Student: The target is a response regulatory domain-containing protein. Its sequence: MEKLNIICVDDQREVLSAVLKDLAPLNDFFHVEDCESADEALELMDELDAEGEFIALVISDHVMPGKTGVELLTDISQDPRFTQTKKVLLTGQATHQDTIAAINRARIESYFEKPWKADALLTTARSLITEYVFDMGLDYQPWTDILDNGVVFRRLR

The starting design, a 70-residue minibinder: SAAVARMFATLKRAAEGAEGGMPPEGYREILRDIADILANLDAFDEYDRPRAERRIKRAREAVQRKLRAL

A model of the two together, with the target as the first chain:
């Protein structure tokens, strides 16, 4: 069975813990990993790719010491290993013009203002992971209990 | 913390070894360091311990695969 990874990135431990709690249902089916910096996330992505694992989704905070979340997600969008990896931004300033422009350049699939709604985050993650499974030509059947059935039906026609 | 710094240094060596080209003794040294980290997980606080355990166990599996392939 293929190993699918979701990577959550935030330098604030309390925020990271809250994201992991909201995504807890995914743990029965996928690997959910937490990183405290963009550099840690990129190093983990290199390791996972070298082991032949898949990276379906990266959820990143924007404002972090060193490399920002937008910079991280932009680097991911430009990496041919991760063309189909879905990208989500958590931000305190989602309506700022510079943030919106950066979201579009990085091809970020979705964004959430802090504080977010737990059910909306999980629903979005399930939908994006489902799109990834089909984009990569992976067998969706092992994961039918967690995937987004609306996406599955649409992608099967 | 010192435990976290040691963990990341060990993970970096493990990742370099997983790319190959290391003699068997190099992999065994990494595995000894990994075993010591796993024996001392209490050195990590409650936030770091689950992450450390997952990452170090993943590194162990990768290094063990490379060593067995030699």
């Amino acid at each position: 069975m293929e190993k699918l990874n979701i990577i959550c990135v935030d330098d604030q431990r309390e925020v990271l813990s809250a994201v992991l709690k909201d995504l807890a249902p995914l743990n029965d089916f996928f690997h959910v990993e937490d990183c405290e910096s963009a550099d840690e996330a990129l190093e983990l992505m290199d390791e996972l790719d070298a082991e032949g694992e898949f990276i379906a989704l990266v959820i990143s905070d924007h404002v972090m010491p060193g490399k920002t979340g937008v910079e991280l997600l932009t680097d991911i969008s430009q990496d041919p290993r991760f063309t189909q990896t879905k990208k989500v931004l958590l931000t305190g300033q989602a309506t700022h013009q510079d943030t919106i422009a950066a979201i579009n350049r990085a091809r970020i699939e979705s964004y959430f203002e802090k504080p977010w709604k737990a059910d909306a985050l999980l629903t979005t993650a399930r939908s994006l992971i489902t799109e990834y499974v089909f984009d990569m030509g992976l067998d969706y059947q092992p994961w039918t209990d967690i995937l987004d059935n609306g996406v599955v039906f649409r992608r099967l026609r | 913390s010192a435990a976290v710094a040691r963990m990341f240094a060990t993970l970096k060596r493990a990742a370099e070894g997983a790319e190959g080209g290391m003699p068997p003794e190099g992999y065994r040294e990494i595995l000894r360091d990994i075993a010591d980290i796993l024996a001392n997980l209490d050195a990590f606080d409650e936030y770091d311990r689950p992450r450390a355990e997952r990452r170090i166990k993943r590194a162990r599996e990768a290094v063990q695969r490379k060593l067995r392939a030699l």

What is the site like?

Tutor: It is largely acidic, including the target's Glu33 and Asp34 on a strand and a helical stretch from Glu40 to Glu51, with Arg13 offering a positive charge. Every structure and binding effect here is computed rather than measured.

Student: Round 1 makes Arg54Phe and Ala59Phe in binder helix 3. Arg54 forms salt bridges with target Glu33 and Asp34, and Ala59 grazes Glu47. Better binder, worse, or equivalent?

Tutor: Far worse, by prediction, with no reliable placement on the target. Losing a positive charge beside acids may be responsible, though the bulk at 59 could contribute.

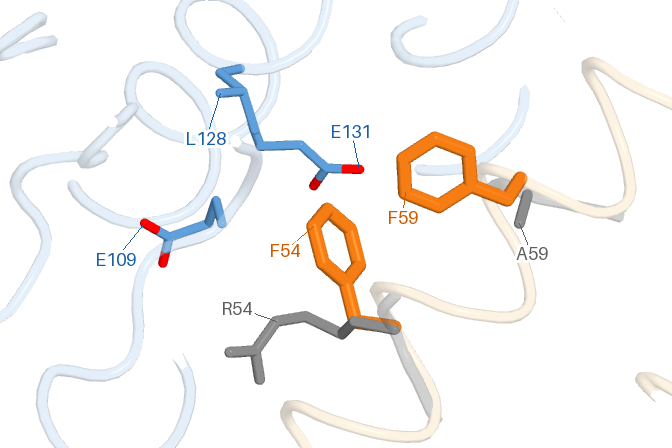
Arg54Phe and Ala59Phe near target Glu109, Leu128 and Glu131, with the old binder overlaid on the new pose, old side chains gray, new ones orange and target residues blue. In every panel, a dashed line is a polar contact in that particular model; some don't hold up in repeat predictions, and the text doesn't count them.

Student: Ala9Arg and Ala35Arg change binder helices 1 and 2, where neither alanine steadily touches the target. Would the complex be more or less stable?

Tutor: Far less stable in the model, and its arrangement is uncertain. The contacts don't explain why.

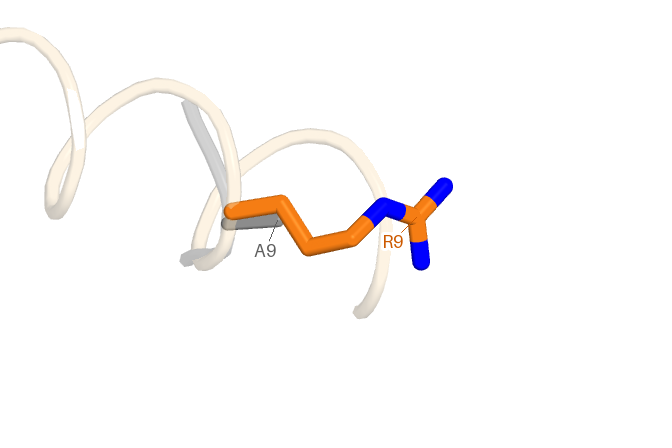
Ala9Arg, with the old binder overlaid on the new pose and no target residue close enough to draw.

Student: How would Ala18Lys with Arg55Tyr fare? Ala18, in helix 1, brushes target Glu51. Arg55, in helix 3, pairs with Glu33 and Glu40, hydrogen-bonds to Asp34's backbone and rests against Leu44.

Tutor: Likely far worse than the start, with no dependable pose. Tyrosine cannot replace those salt bridges, but either swap could be responsible.

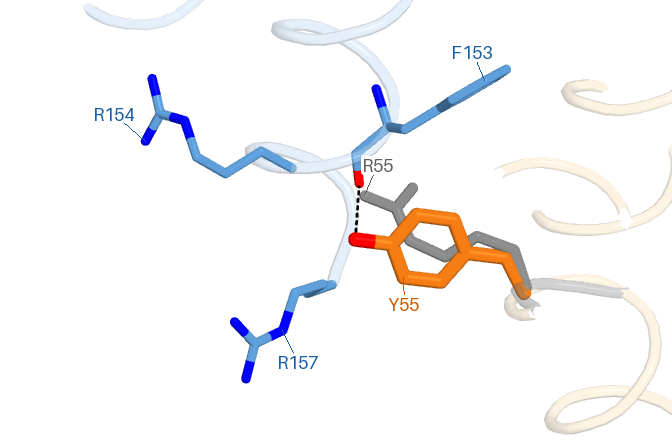
Arg55Tyr near target Phe153, Arg154 and Arg157, with the old binder overlaid on the new pose.

Student: Evaluate Ala18Leu alone, at that light contact with target Glu51.

Tutor: A far worse predicted binder, again without a settled pose. Perhaps this interface cannot accommodate a larger residue there. The start remains the best design so far.

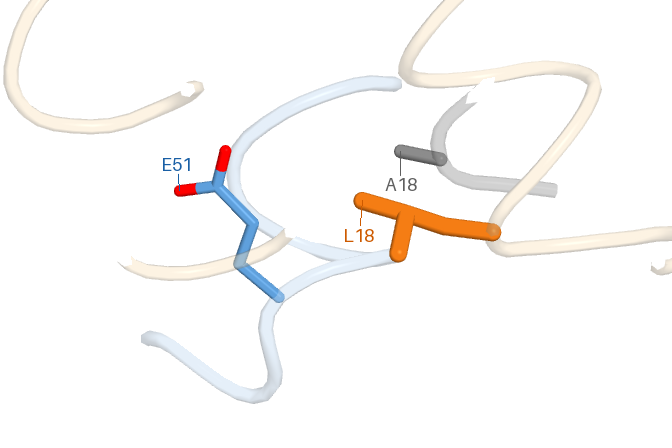
Ala18Leu beside target Glu51.

Student: Phe8, in binder helix 1, lies against target Glu40. What does Phe8Arg do to stability?

Tutor: The modelled complex is far more stable, so the swap is kept. Arg8 forms a salt bridge with target Glu43, and binder Ala15, Ala18 and Glu19 settle against Glu47, Glu51 and Ala50 respectively, although some helix 3 contacts go. A positive side chain probably suits this acidic patch better than an aromatic ring.

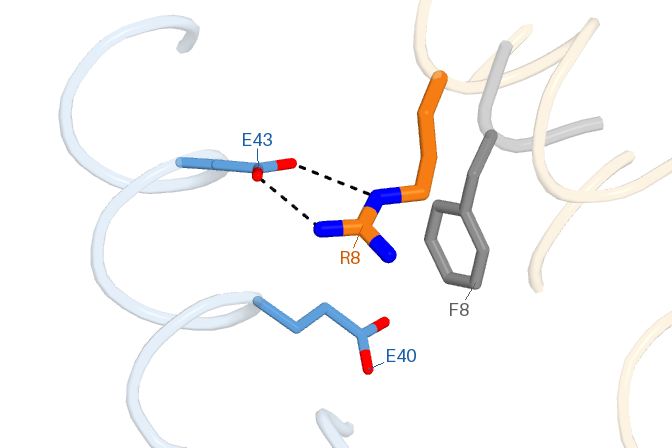
Phe8Arg beside target Glu40 and Glu43.

Student: How would that design fare with Arg54Lys and Arg65Lys in helix 3? Arg54 pairs with target Glu33 and Asp34, while Arg65 sits near the like-charged Lys3.

Tutor: Likely far worse, with no trustworthy placement. Both swaps preserve charge, so arginine's reach or its forked, hydrogen-bonding tip may matter.

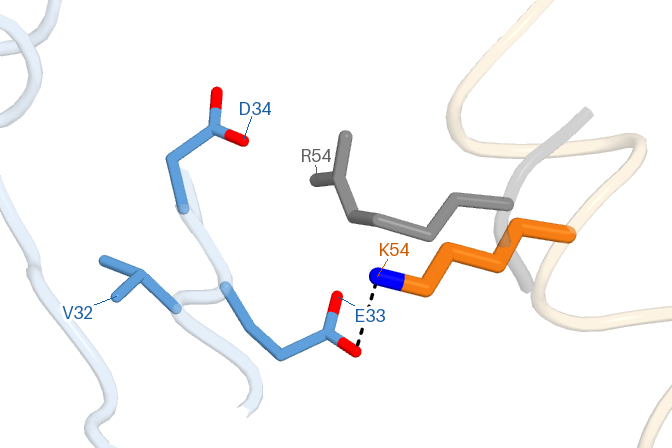
Arg54Lys beside target Val32, Glu33 and Asp34.

Student: Round 7 combines Arg8Met and Tyr47Thr. Arg8 pairs with target Glu43, and Tyr47, in a binder loop, leans on Arg13. Better, worse, or equivalent?

Tutor: Predicted binding is far worse, and no clear pose emerges. Losing the charge, the ring or both could explain it.

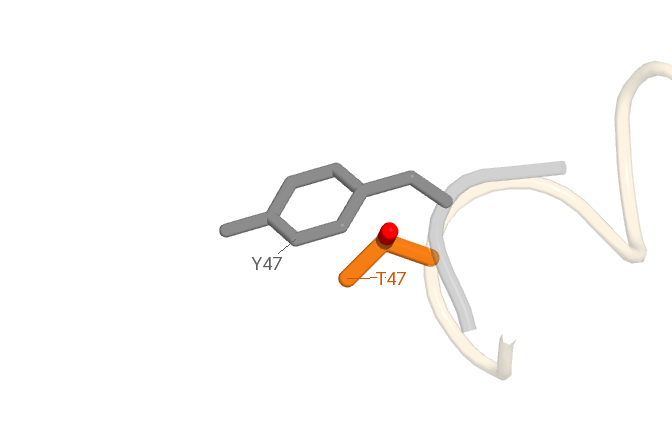
Tyr47Thr, with the old binder overlaid on the new pose and no target residue within drawing range.

Student: Asp45, in the same loop, forms a salt bridge with target Arg13. More or less stable with Asp45Gln?

Tutor: Far less stable, as computed, with the pose in doubt. Neutral glutamine presumably gives up a useful attraction to Arg13.

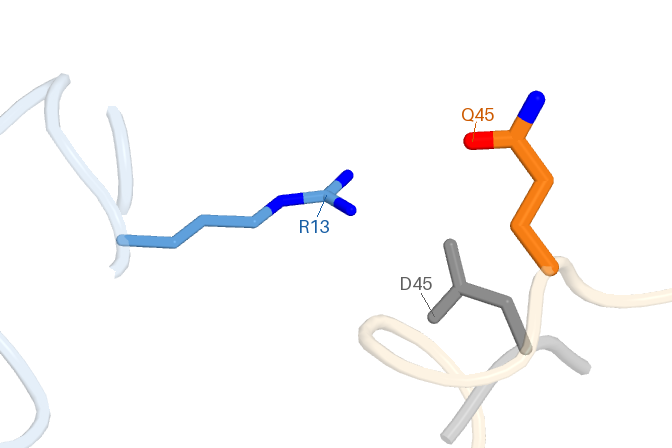
Asp45Gln beside target Arg13.

Student: With Arg8 present, binder Ala18 rests on target Glu51. How would Ala18Leu fare here?

Tutor: Likely on par with the best design so far, so it isn't kept. Leu18 meets target Ala50, while other contacts come and go. The contrast with round 4 suggests that Arg8 helps the interface tolerate leucine.

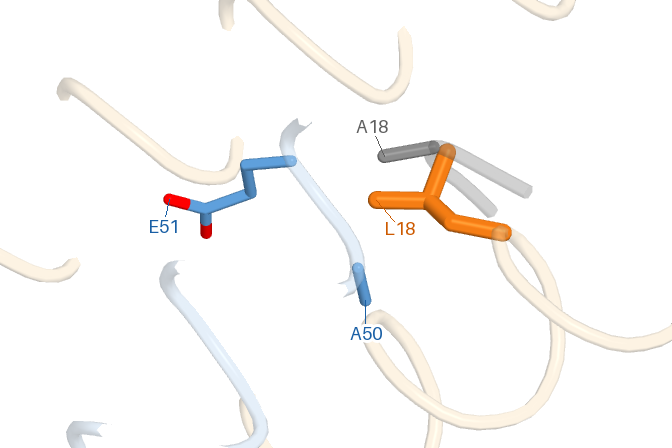
Ala18Leu beside target Ala50 and Glu51.

Student: Evaluate Arg51Val with Arg65Gln, both in helix 3. Arg51 pairs with target Asp34 and Glu36 and hydrogen-bonds to Asp34's backbone. Arg65 is near Lys3.

Tutor: A far worse binder in the prediction. The pose shifts, Val51 meets target Leu20, Val32 and Glu33, Gln65 has no steady partner, and helix 1 loses contacts. Arg51 may hold the binder in register, though it isn't changed alone.

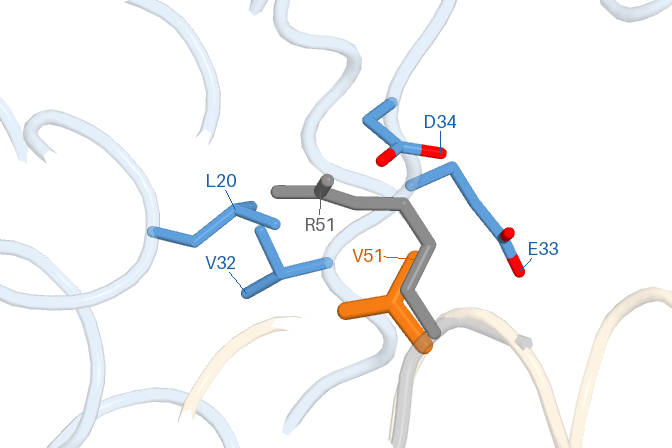
Arg51Val near target Leu20, Val32, Glu33 and Asp34, with the old binder overlaid on the new pose.

Student: Ala15Val and Ala18Leu replace helix 1 alanines touching target Glu47 and Glu51. Would stability rise or fall?

Tutor: It is expected to rise, and both swaps are kept. Val15 spans target Glu47 and Ala50, Leu18 meets Ala50, and binder Leu11 reaches Glu47. Since Ala18Leu alone makes little difference in round 9, valine's fuller packing probably supplies the gain, perhaps with leucine's help.

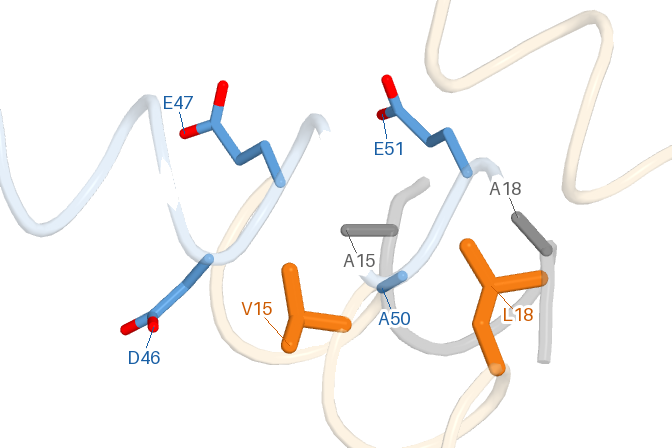
Ala15Val and Ala18Leu beside target Asp46, Glu47, Ala50 and Glu51.

Student: How would Ala62Asn with Arg65His fare? In helix 3, Ala62 sits against target Glu51, which Arg65 only skims.

Tutor: Likely far worse. Asn62 still touches Glu51, His65 has no lasting contact, and binder Leu18 leaves target Ala50. Position 62 may need to stay small, but these contacts hardly explain so large a drop.

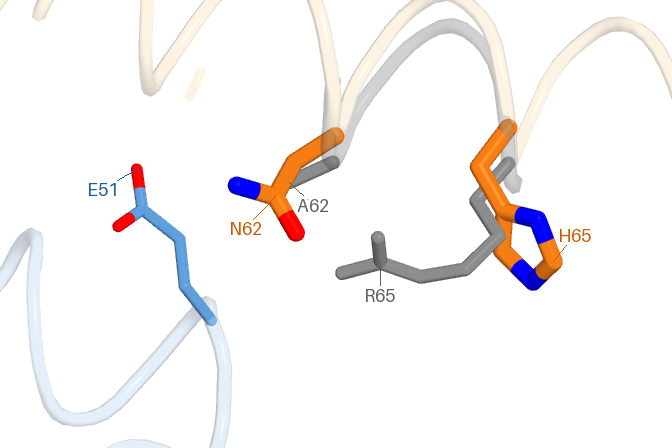
Ala62Asn and Arg65His beside target Glu51.

Student: Round 13 is Asp45Glu, lengthening the loop acid paired with target Arg13. Better, worse, or equivalent?

Tutor: About equivalent, by prediction, so Asp45 stays. Glu45 has no steady contact, but binder Arg51 and Arg55 gain salt bridges to Glu36 and Glu43. Given glutamine's result in an earlier background, negative charge here may matter more than that particular bridge.

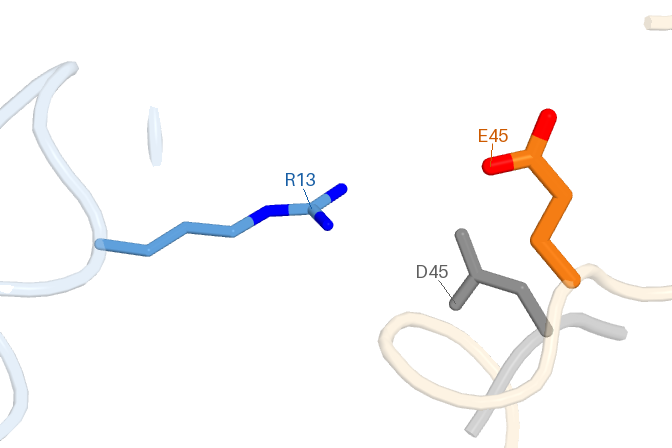
Asp45Glu beside target Arg13.

Student: Would Glu19Lys with Tyr47Phe make the complex more or less stable? Glu19, in helix 1, is near target Asp49. Tyr47 touches Arg13 and Glu36 and hydrogen-bonds to Asp34.

Tutor: About equally stable in the model, so the pair isn't kept. Lys19 touches target Ala50 but approaches Arg81, possibly trading one repulsion for another. Phe47 retains the ring contacts without the hydrogen bond.

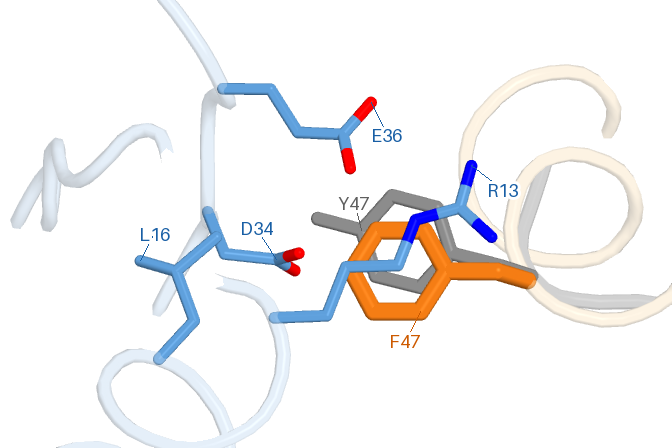
Tyr47Phe beside target Arg13, Leu16, Asp34 and Glu36.

Student: How would Tyr47Phe fare with Ile56Leu? Tyr47 has those same contacts, and Ile56, in helix 3, has no steady target partner.

Tutor: Likely better than the best design so far, and both are kept. Phe47 touches target Leu16 as well as Arg13 and Glu36, binder Arg51 regains Glu36, and Leu56 stays off the target. Hydrophobic contact may help, but so might altered packing within the binder; neither swap is isolated.

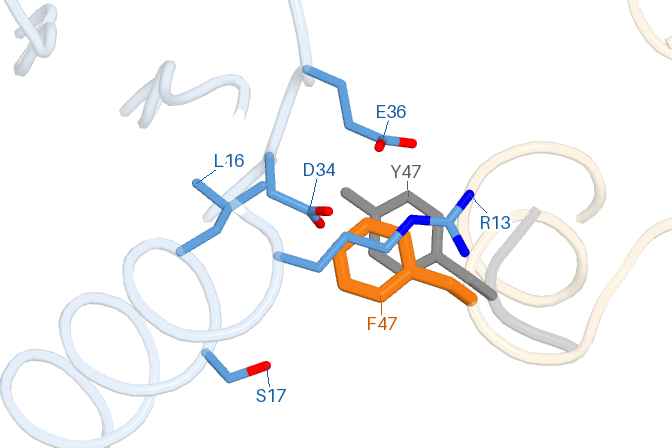
Tyr47Phe beside target Arg13, Leu16, Ser17, Asp34 and Glu36.

Student: Evaluate Leu11Ala with Val15Ser in helix 1. Leu11 lies against target Glu47, and Val15 against Asp46, Glu47 and Ala50.

Tutor: A far worse computed binder. Ala11 scarcely reaches Glu47, and Ser15 retains only Glu47. Nonpolar bulk seems useful even on this acidic helix, whose side chains have carbon stems to cover.

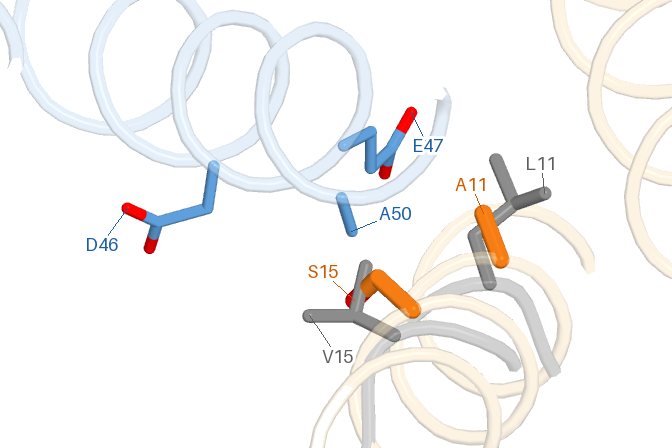
Val15Ser and Leu11Ala beside target Asp46, Glu47 and Ala50.

Student: More or less stable with Arg8Ser and Phe47Gly? Arg8 pairs with target Glu43, and Phe47 covers Arg13, Leu16 and Glu36.

Tutor: Less stable, as modelled. Ser8 hydrogen-bonds to Glu43, Gly47 just grazes Arg13, and the salt bridges from binder Asp45 to Arg13 and Arg55 to Glu40 disappear. Lost charge and lost packing could both contribute.

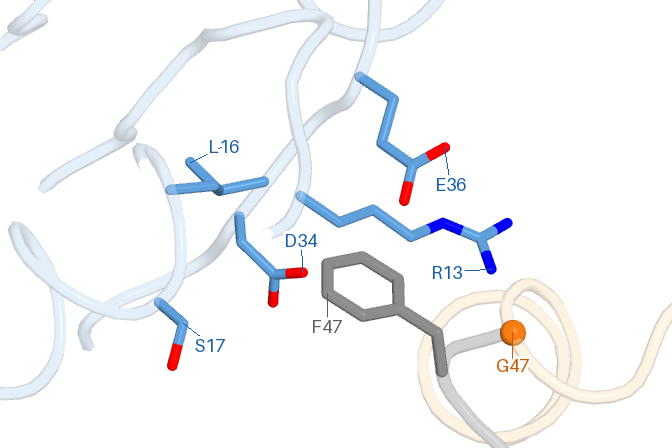
Phe47Gly beside target Arg13, Leu16, Ser17, Asp34 and Glu36.

Student: Which design is best overall?

Tutor: The round 15 design, predicted to bind far better than the start, carries Phe8Arg, Ala15Val, Ala18Leu, Tyr47Phe and Ile56Leu: SAAVARMRATLKRAVEGLEGGMPPEGYREILRDIADILANLDAFDEFDRPRAERRLKRAREAVQRKLRAL

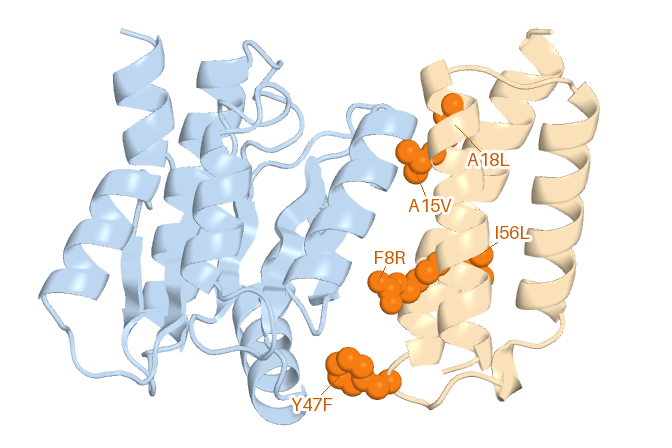
The final complex, with the target pale blue, the binder pale orange and side chains that differ from the start as orange spheres.

Student: What does this target want from a binder?

Tutor: The predictions favor arginines facing its acids, at binder position 8 and along helix 3 at 51, 54, 55 and the unvaried 58. They favor nonpolar side chains at 11 and 15 against the target's helix, with leucine tolerated at 18 once Arg8 is present. Around target Arg13, they favor an acid at binder position 45 and an aromatic ring at 47, alongside the unvaried Asp48.

Much of the evidence comes from paired swaps, but it argues against replacing the interface arginines, even with lysine, adding arginines away from the site, neutralizing 45, shrinking 11, 15 or 47, or changing Ala62 and Arg65 together.